The target is a DUF5655 domain-containing protein, with this sequence: MEIDSVIKEANSIADKYSLELIKIDRTDNTISLRLIIDNEVFIKIYGNTEKDKLNLTLVFRRKRIYGCDSESGKNHCHPFDDPDRHIFIKGRKSIQEFVQESMKFLEETCLL

The starting antibody Fv, numbered sequentially along each chain: VH: QVQLVQSGAEVKKPGASVKVSCKASGYTFTNTFVNWVRQATGQGLEWMGGMNPNLGITGYAQKFQGRVTMTTNTAISTAYMELSSLRSEDTAVYYCVRYYFGIANSDDRDPISPWGQGTLVTVSS VL: QSVLTQPPSASGTPGQRVTISCSGSSSIMRKNFLSWYQQLPGTAPKLLIYSALVRTSGVPDRFSGSKSGTSASLAIGGLQSEDEADYYCAAIDKKGARAKVFGGGTRLTVL

This is the structural model for those sequences.
């Protein structure tokens, strides 16, 4: 995983869904990004190349309502209806897949 | 398999209230999102409102503000919609729609949005 | 009046391709918060397409969605008699009290 690849994918997705992308922080080995959906809802993207880590979080009013974390081949998600639960998944959740799932969730519920 | 089973058809007089239930079966989640949508005979779909029990949020379409109440009993996986001050134009089939938030991987795990079978409410003198 | 506009009817013959349009204001159509539902006679609606483009699991690939500007389309290729149904687009209206809005629906007849 390369930081520039994460940024490139995030920009592409921001354009696809007409979202604002904000860079929060970048170091040699880490990247923190936000895809802004509205004033209460955003998607947090955190990458760490030393740990081979990608953390994806849908945030509503300061709460994680959906999240997926991958680190060194271990992959899990925290479902909305039980955010303390760990559900193990095959492979890394991609940024595109996570955003697509999050947008479907927001479409089908009354959060917005 | 997730199923939503709604309460049976009702006949009401103008000015009365109706409370429609929607029981989920086939899964163990206690807090699911629920929306209510109605359809008058031969007409289109109309969103009435919805609730997110995990966040304590309920939102109603402006048309129904003051007449509709949506609640849940999570112990029995049942959602309720109550519509008061009924009029003849409230005659419709009322659907519950719940959201099952499945965790997708690359293999075929789209979220599921099941609909109940519908409850006919007839408002007549 | 629906804030999402669909033609009231559409028709085609078996094997042909039919397209159903859905249009709305730029404020509603700006994001890919658009879905398509199929309602067979006497049944509850079924979600076919979400996020404008994505087929729900189990939906045949002859159903596809697209969106450009203030217009979206549902395309049905290889039309079959069981496709005869009412089709609704839906979107999110974040202004005011309405969170979800439906188009007026399109009745598809298979000739």
């Amino acid at each position: 995983m390369e930081i520039d690849s994460v940024i490139k994918e995030a920009n592409s997705i921001a354009d696809k869904y007409s979202l604002e992308l904000i860079k929060i922080d970048r170091t040699d080995n880490t990247i923190s990004l936000r895809l802004i959906i509205d004033n209460e809802v955003f998607i947090k993207i955190y990458g760490n190349t030393e740990k081979d880590k990608l953390n994806l979080t849908l945030v509503f009013r300061r709460k994680r309502i959906y999240g997926c974390d991958s680190e060194s081949g271990k992959n899990h998600c925290h479902p909305f209806d039980d955010p303390d639960r760990h559900i193990f998944i095959k492979g890394r959740k991609s940024i595109q897949e996570f955003v697509q799932e999050s947008m479907k969730f927001l479409e089908e519920t009354c959060l917005l | 398999q997730v199923q939503l089973v709604q309460s049976g058809a009702e006949v009401k007089k103008p000015g009365a209230s109706v409370k429609v239930s929607c029981k989920a079966s086939g899964y163990t989640f206690t807090n699911t999102f629920v929306n209510w949508v109605r359809q008058a005979t031969g007409q289109g779909l109309e969103w009435m409102g919805g609730m997110n029990p995990n966040l304590g949020i309920t939102g109603y379409a402006q048309k129904f503000q003051g007449r509709v109440t949506m609640t849940t009993n999570t112990a029995i996986s049942t959602a309720y919609m109550e519509l008061s001050s009924l009029r003849s134009e409230d005659t419709a089939v009322y659907y519950c729609v719940r959201y099952y938030f499945g965790i997708a991987n690359s293999d075929d795990r789209d979220p599921i949005s099941p609909w109940g079978q519908g409850t006919l409410v007839t408002v007549s003198s | 009046q629906s804030v999402l506009t669909q033609p009231p009817s559409a028709s085609g013959t078996p094997g042909q391709r039919v397209t159903i349009s859905c249009s709305g204001s730029s404020s509603i159509m700006r994001k890919n918060f658009l879905s398509w539902y199929q309602q067979l006679p006497g049944t509850a609606p079924k979600l076919l397409i979400y996020s404008a483009l994505v087929r729900t699991s189990g939906v045949p690939d002859r159903f596809s969605g697209s969106k450009s500007g203030t217009s979206a389309s549902l395309a049905i290729g290889g039309l079959q008699s069981e496709d005869e149904a009412d089709y609704y687009c839906a979107a999110i209206d974040k202004k005011g009290a309405r969170a979800k809005v439906f188009g007026g629906g399109t009745r598809l007849t298979v000739l």

Every structure and every effect on binding described here comes from computation, not experiment.

Do VH Phe33Leu and VL Leu34Lys give the target a stronger partner than the starting design?

Result: No, an equivalent one is predicted, and neither mutation is kept. In CDR-H1, leucine rests against target Phe105 and Thr109 as phenylalanine did, so a branched hydrophobic side chain seems tolerable there. VL position 34, in CDR-L1, only grazes target Glu107 either way, and the lysine forms no salt bridge.

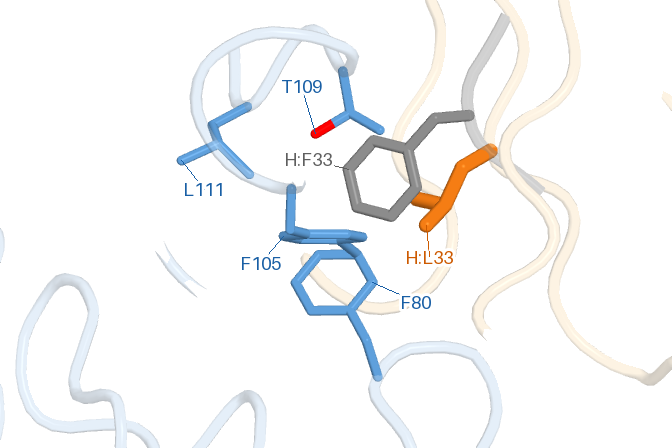
VH Phe33Leu near target Phe80, Phe105, Thr109 and Leu111, with the old side chain gray, the new one orange and target residues blue. Here and below, any dashes link polar atoms that lie close in one sampled model; the description keeps to bonds found in a majority of the models.

If VL Asn32Thr and Ser35Arg were adopted, would they be worth keeping?

Result: No, predicted binding declines sharply. In CDR-L1, Asn32 hydrogen-bonds to the backbone of target Lys16 and lies against Tyr17, while Ser35 just brushes Glu107. Threonine may be too short for that bond, or arginine too bulky for its site, but the variant cannot be placed reliably enough to tell.

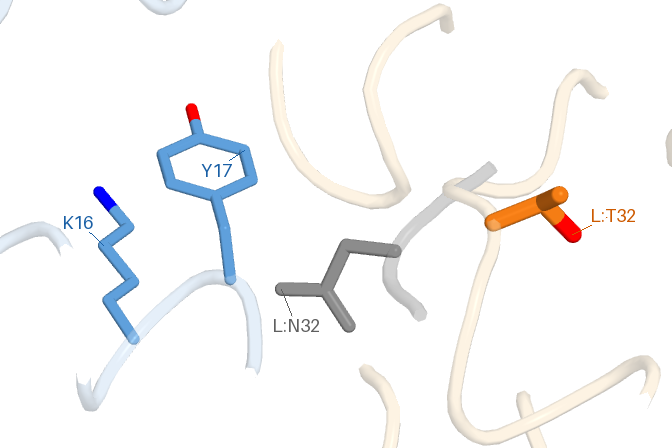
VL Asn32Thr, laid onto the earlier design's pose, beside target Lys16 and Tyr17.

Do VL Val54Ser and Ala99Val compromise binding relative to the starting design?

Result: No, the variant is predicted to match it and is set aside. In CDR-L2, the smaller serine gives up most of valine's contact with target Gln100, while the new CDR-L3 valine only skims Cys110. Either these contacts matter little or the changes offset each other.

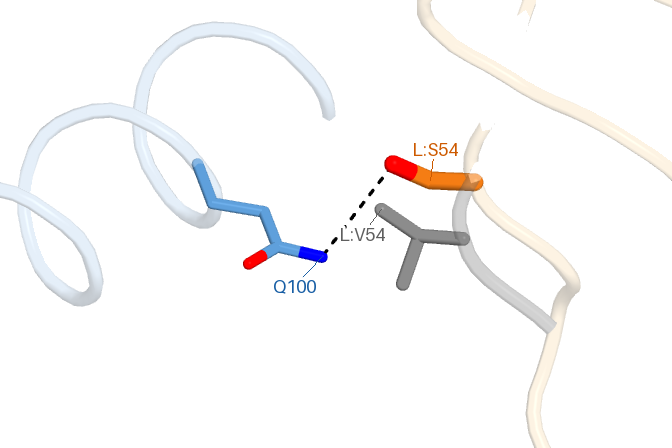
VL Val54Ser beside target Gln100.

Do VH Tyr99Gly and VL Ser51Arg favour binding or disfavour it?

Result: They strongly disfavour it in the prediction, which finds no dependable pose. Tyr99 in CDR-H3 covers target Phe105, Glu108 and Thr109, and Ser51 in CDR-L2 hydrogen-bonds to Glu107. Glycine removes a whole ring from the target's helix, and arginine may crowd a site that fits serine. Either could be responsible.

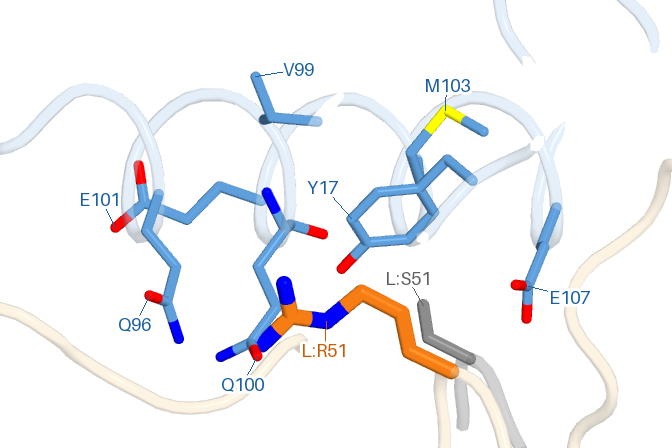
VL Ser51Arg, laid onto the earlier design's pose, near target Tyr17, Gln100, Met103 and Glu107.

Does the VL Lys94Arg variant enhance binding to the target?

Result: Yes, predicted binding improves, making this the best design so far. The CDR-L3 lysine forms a salt bridge with target Asp38 and leans on Leu112. Arginine keeps the bridge, meets Ile37 and hydrogen-bonds to the Leu112 backbone. Its broad guanidinium group can serve several partners at once, which probably explains the gain. Nearby, VL Arg98 gains a backbone hydrogen bond with target Leu111.

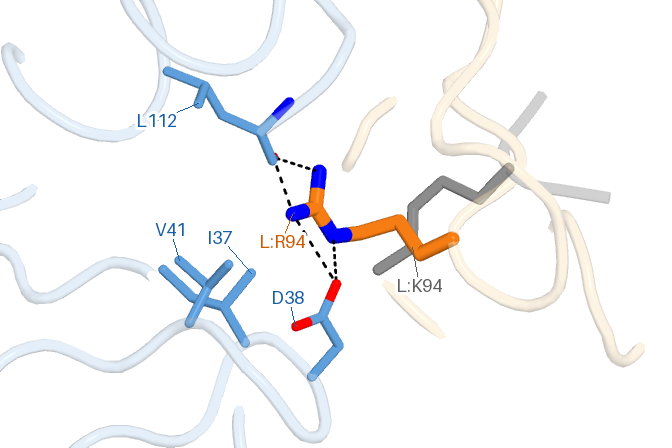
VL Lys94Arg among target Ile37, Asp38, Val41 and Leu112.

Were the binder to carry VH Phe101Glu, how would it fare against the best design so far?

Result: Likely worse, by the prediction, so phenylalanine stays. Its ring in CDR-H3 lies against target Tyr66, Pro79 and Phe80. Glutamate leaves that patch for a salt bridge with Lys104, and in this setting the charge pair apparently fails to repay the lost packing.

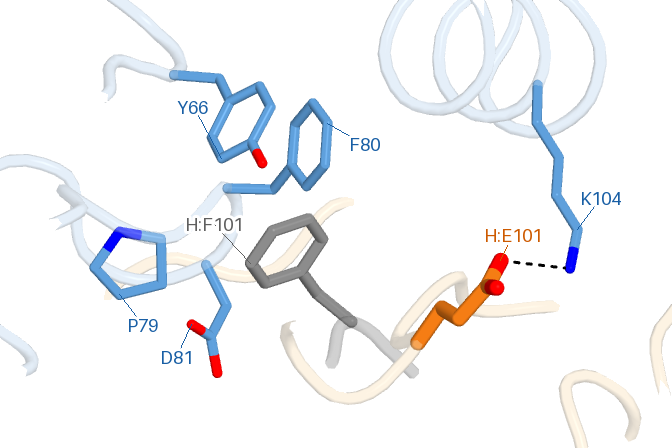
VH Phe101Glu near target Tyr66, Pro79, Phe80 and Lys104.

Do VH Ile57Lys, Tyr99Phe and Asp107Gly, together with VL Leu53Phe, give the target a stronger partner?

Result: Yes, a stronger one is predicted, and all four are carried forward. In CDR-L2, Phe53 settles against target Lys16 and Tyr17, where leucine hardly reached Lys16. VH Phe99 still covers target Glu108 and Thr109 without the hydroxyl. VH Lys57 gives up isoleucine's contacts with target Phe60 and Leu111, and VH position 107 has no lasting contact before or after. The added aromatic packing is a plausible cause, though no mutation is isolated.

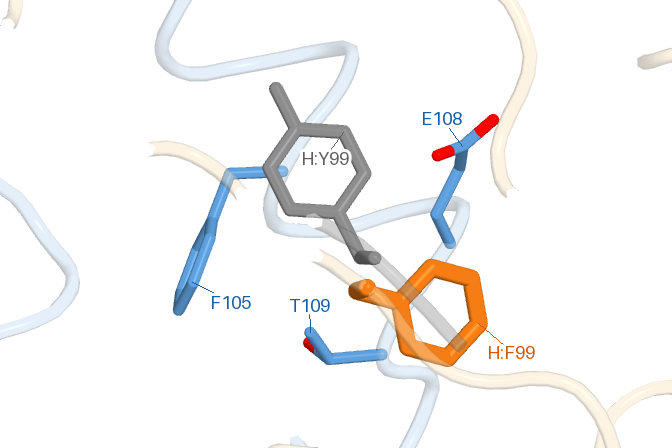
VH Tyr99Phe beside target Phe105, Glu108 and Thr109.

Would VH Ala104Phe with VL Asn32Trp, Phe33Asp and Ser35Asn be worth keeping?

Result: No, computed binding falls steeply, and the variant has no trustworthy pose. VL Phe33 sits among target Ile37, Met103, Glu107 and Leu112, a largely hydrophobic site with an acid that should repel aspartate. Tryptophan also removes the amide that VL Asn32 offers to the target's Lys16 backbone. The other two positions make only glancing contact, and the blame cannot be divided.

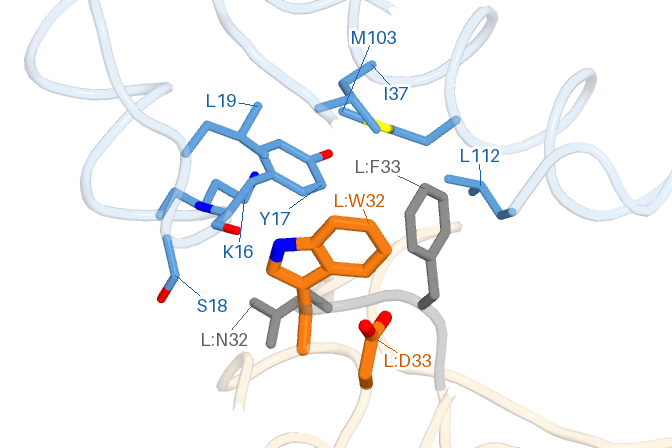
VL Asn32Trp and Phe33Asp near target Lys16, Tyr17, Ile37, Met103 and Leu112.

Does VH Phe33Met compromise binding relative to the best design so far?

Result: Yes, severely, according to the prediction. Phenylalanine touches target Thr109, and methionine touches both Thr109 and Phe105, so the contacts do not explain the loss. Since leucine was tolerated in an earlier pairing, aromaticity may matter less than shape, with the flexible, unbranched methionine fitting poorly.

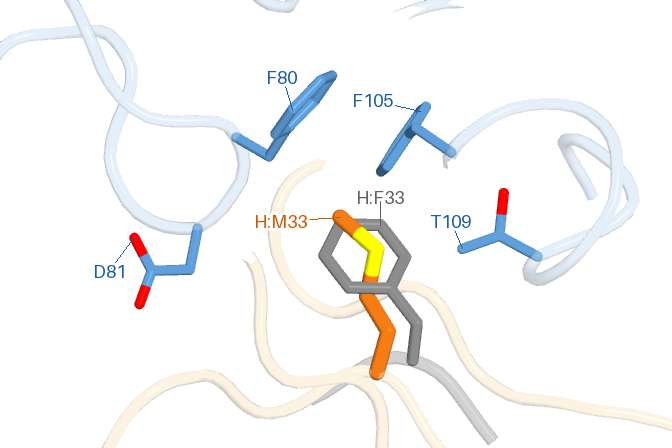
VH Phe33Met near target Phe80, Asp81, Phe105 and Thr109.

Do VH Thr32Asn and Asn52Ile favour binding or disfavour it?

Result: They are predicted to favour it, and both join the best design so far. In CDR-H2, Asn52 scarcely meets target Thr109 and Leu111, whereas isoleucine nestles against both, plus Phe105 and Leu112. VH position 32 stays clear of the target. Filling a hydrophobic patch with a nonpolar side chain is the likelier explanation, although the mutations are not tested separately.

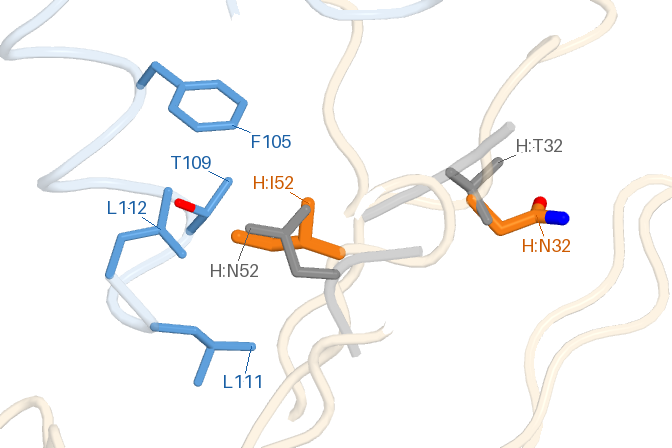
VH Asn52Ile and Thr32Asn, with target Phe105, Thr109, Leu111 and Leu112.

Does the variant with VL Tyr50Phe and Ser51Lys enhance binding?

Result: No, it greatly reduces predicted binding. Lysine reaches target Tyr17 and Met103 but loses serine's hydrogen bonds to Glu107. Framework position 50 keeps target Lys104 while trading Gln100 for Met103 and Glu107. The whole binder shifts, and VH Ile52 lets go of target Thr109 and Leu112. As with arginine earlier, a long side chain at VL position 51 may simply not fit.

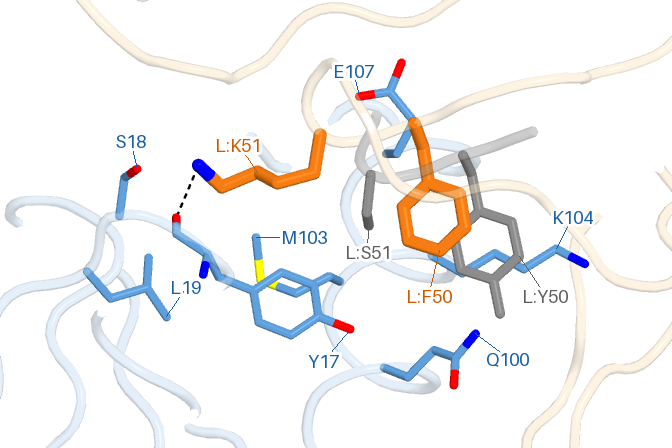
VL Ser51Lys and Tyr50Phe near target Tyr17, Gln100, Met103, Lys104 and Glu107.

Were the binder to carry VL Ser51Gly and Arg94Gly, how would it fare?

Result: It is expected to do worse than the best design so far. Gly51 keeps the backbone hydrogen bond to target Glu107 but loses the side-chain bond and the contact with Tyr17. Gly94 forfeits both the Asp38 salt bridge and the bond to the target's Leu112 backbone. Smallness alone may not suffice at position 51, though losing the arginine could account for the decline.

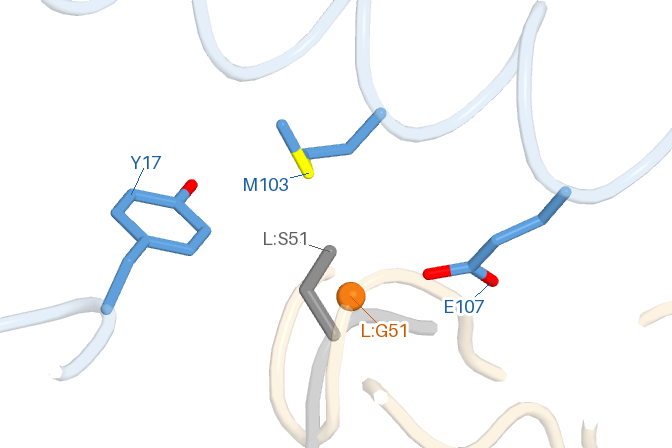
VL Ser51Gly near target Tyr17, Met103 and Glu107.

Do VH Ser106Gly and Ser113Arg, with VL Ser35Pro and Phe53Tyr, give the target a stronger partner?

Result: No, a much weaker one is predicted. In CDR-H3, Ser113 hydrogen-bonds to target Glu108, while arginine loses that bond and brings its positive charge close to Lys104. VL Tyr53 loses contact with target Tyr17, VL Pro35 presses on Glu107, and VH position 106 remains marginal. Charge repulsion and a backbone strained by proline are both plausible causes.

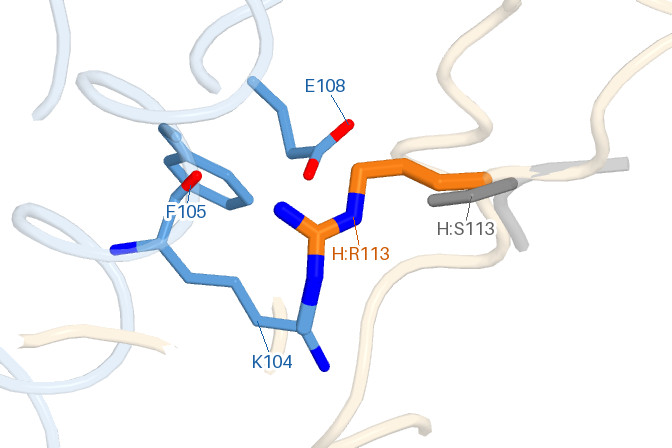
VH Ser113Arg beside target Lys104, Phe105 and Glu108.

If VH Phe33Gly and Tyr100Asn were adopted, would they be worth keeping?

Result: No, modelled binding declines. In the best design so far, Phe33 meets target Phe80, Asp81 and Phe105, and Tyr100 also rests on Asp81. Neither replacement holds a contact. CDR-H2 residues pick up target Phe80, but apparently cannot make up for the missing rings.

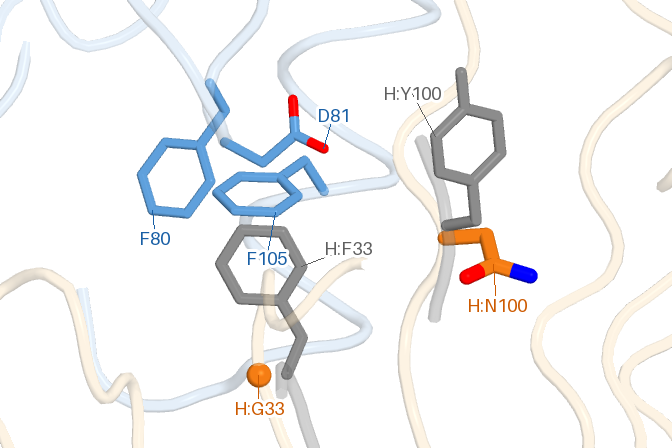
VH Phe33Gly and Tyr100Asn near target Phe80, Asp81 and Phe105.

Do VH Phe99Val and Ser113Lys compromise binding?

Result: Yes, in the prediction they do. Valine still touches target Glu108 but no longer reaches Thr109. Lysine loses serine's hydrogen bond to Glu108 and finds no stable partner. Together with the earlier variants, this suggests that position 99 prefers a ring, and that a nearby acid does not guarantee a salt bridge from position 113.

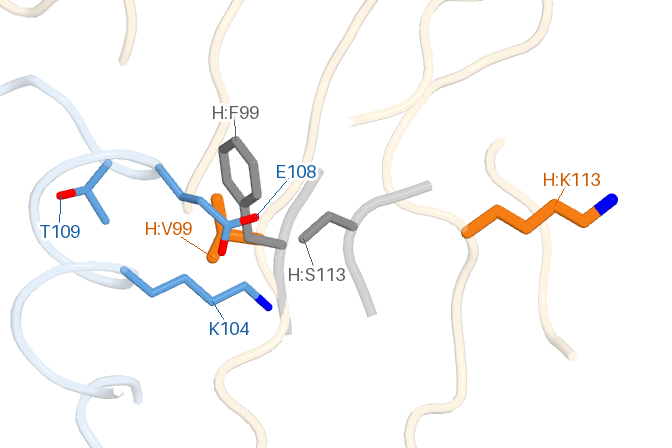
VH Phe99Val and Ser113Lys near target Lys104, Glu108 and Thr109.

Do VH Phe101Glu and VL Thr56Asp favour binding or disfavour it?

Result: They favour it in the prediction, and both are kept. VL Thr56 in CDR-L2 has no lasting contact, but aspartate forms a salt bridge with target Lys104. VH Glu101 gives up phenylalanine's contacts with target Phe105, Glu108 and Thr109, lies against Pro79 and Phe80, and hydrogen-bonds to the Phe80 backbone. VH Phe99 takes up target Phe80, Lys104 and Phe105.

Alone in an earlier design, this same glutamate paired with Lys104 and lowered predicted binding. Perhaps the aspartate now frees it for a better role, or perhaps the aspartate supplies the whole gain. The intervening mutations may also matter.

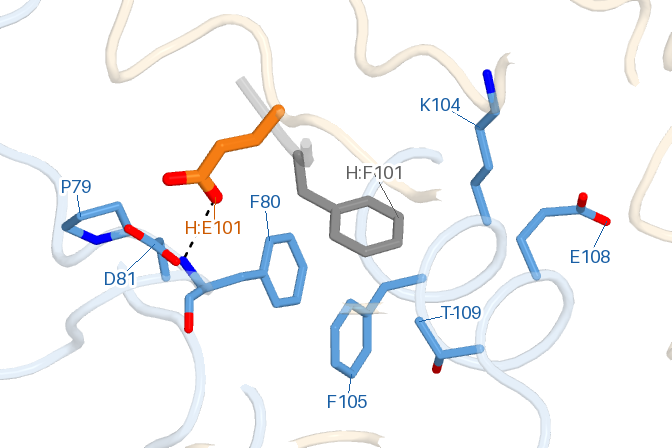
VH Phe101Glu near target Pro79, Phe80, Lys104 and Phe105.

Does the variant with VL Ser35Arg and Tyr50Leu enhance binding?

Result: No, predicted binding drops sharply. Where serine barely reached, arginine forms salt bridges with target Glu107 and Glu108 and hydrogen-bonds to the Lys104 backbone. However, Leu50 loses tyrosine's contact with target Gln100, and VH Trp47 comes away from Cys110 and Leu111. The arginine may gain its bonds at the expense of the wider fit, though the lost tyrosine could also be responsible.

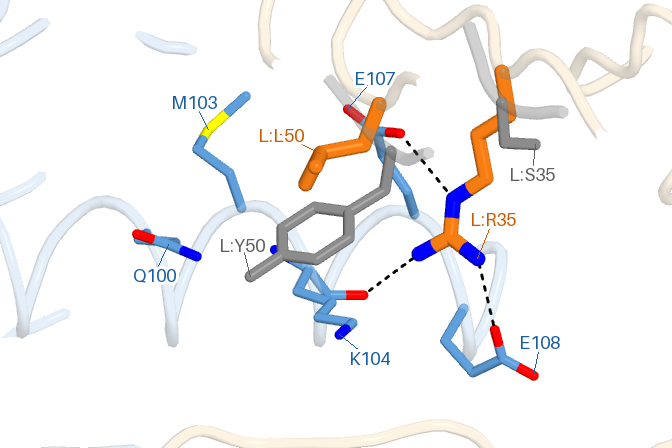
VL Tyr50Leu and Ser35Arg near target Gln100, Lys104, Glu107 and Glu108.

The best design overall carries VH Thr32Asn, Asn52Ile, Ile57Lys, Tyr99Phe, Phe101Glu and Asp107Gly, with VL Leu53Phe, Thr56Asp and Lys94Arg. Its modelled interface is confident, and it is predicted to bind far better than the start.

Its sequence is: VH: QVQLVQSGAEVKKPGASVKVSCKASGYTFTNNFVNWVRQATGQGLEWMGGMIPNLGKTGYAQKFQGRVTMTTNTAISTAYMELSSLRSEDTAVYYCVRFYEGIANSGDRDPISPWGQGTLVTVSS VL: QSVLTQPPSASGTPGQRVTISCSGSSSIMRKNFLSWYQQLPGTAPKLLIYSAFVRDSGVPDRFSGSKSGTSASLAIGGLQSEDEADYYCAAIDRKGARAKVFGGGTRLTVL

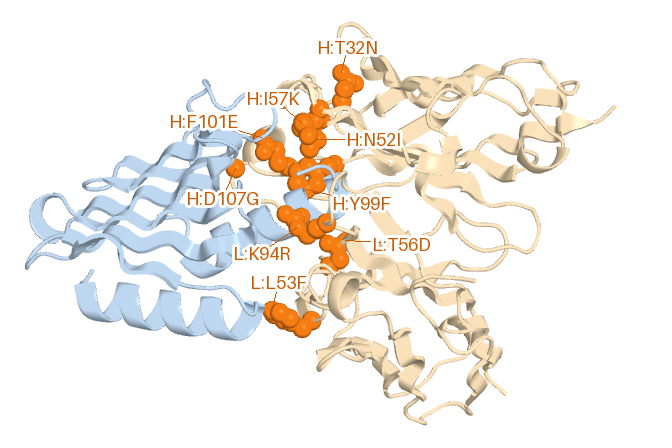
The final complex, with the target pale blue, the binder pale orange and side chains that differ from the start as orange spheres.

What, then, does this target want from a binder? The predictions favour hydrophobic cover over target Phe80, Phe105, Thr109, Leu111 and Leu112, supplied by rings at VH positions 33 and 99 and isoleucine at VH position 52. They also favour aromatic residues at VL positions 33, 50 and 53, facing target Ile37, Lys104 and Tyr17 respectively.

Among polar contacts, the clearest predicted gain comes from VL Arg94, which engages target Asp38 and the Leu112 backbone. The predictions also favour VL Ser51 against target Glu107, and VL Asp56 against Lys104 in combination with VH Glu101 at the Phe80 backbone.

They disfavour methionine at VH position 33 and, in the combinations tried, stripping away interface rings, replacing VL Asn32 or Ser35, and putting long basic side chains at VL position 51 or VH position 113. Even beside the target's acidic residues, a new salt bridge seems worthwhile only when the surrounding packing survives.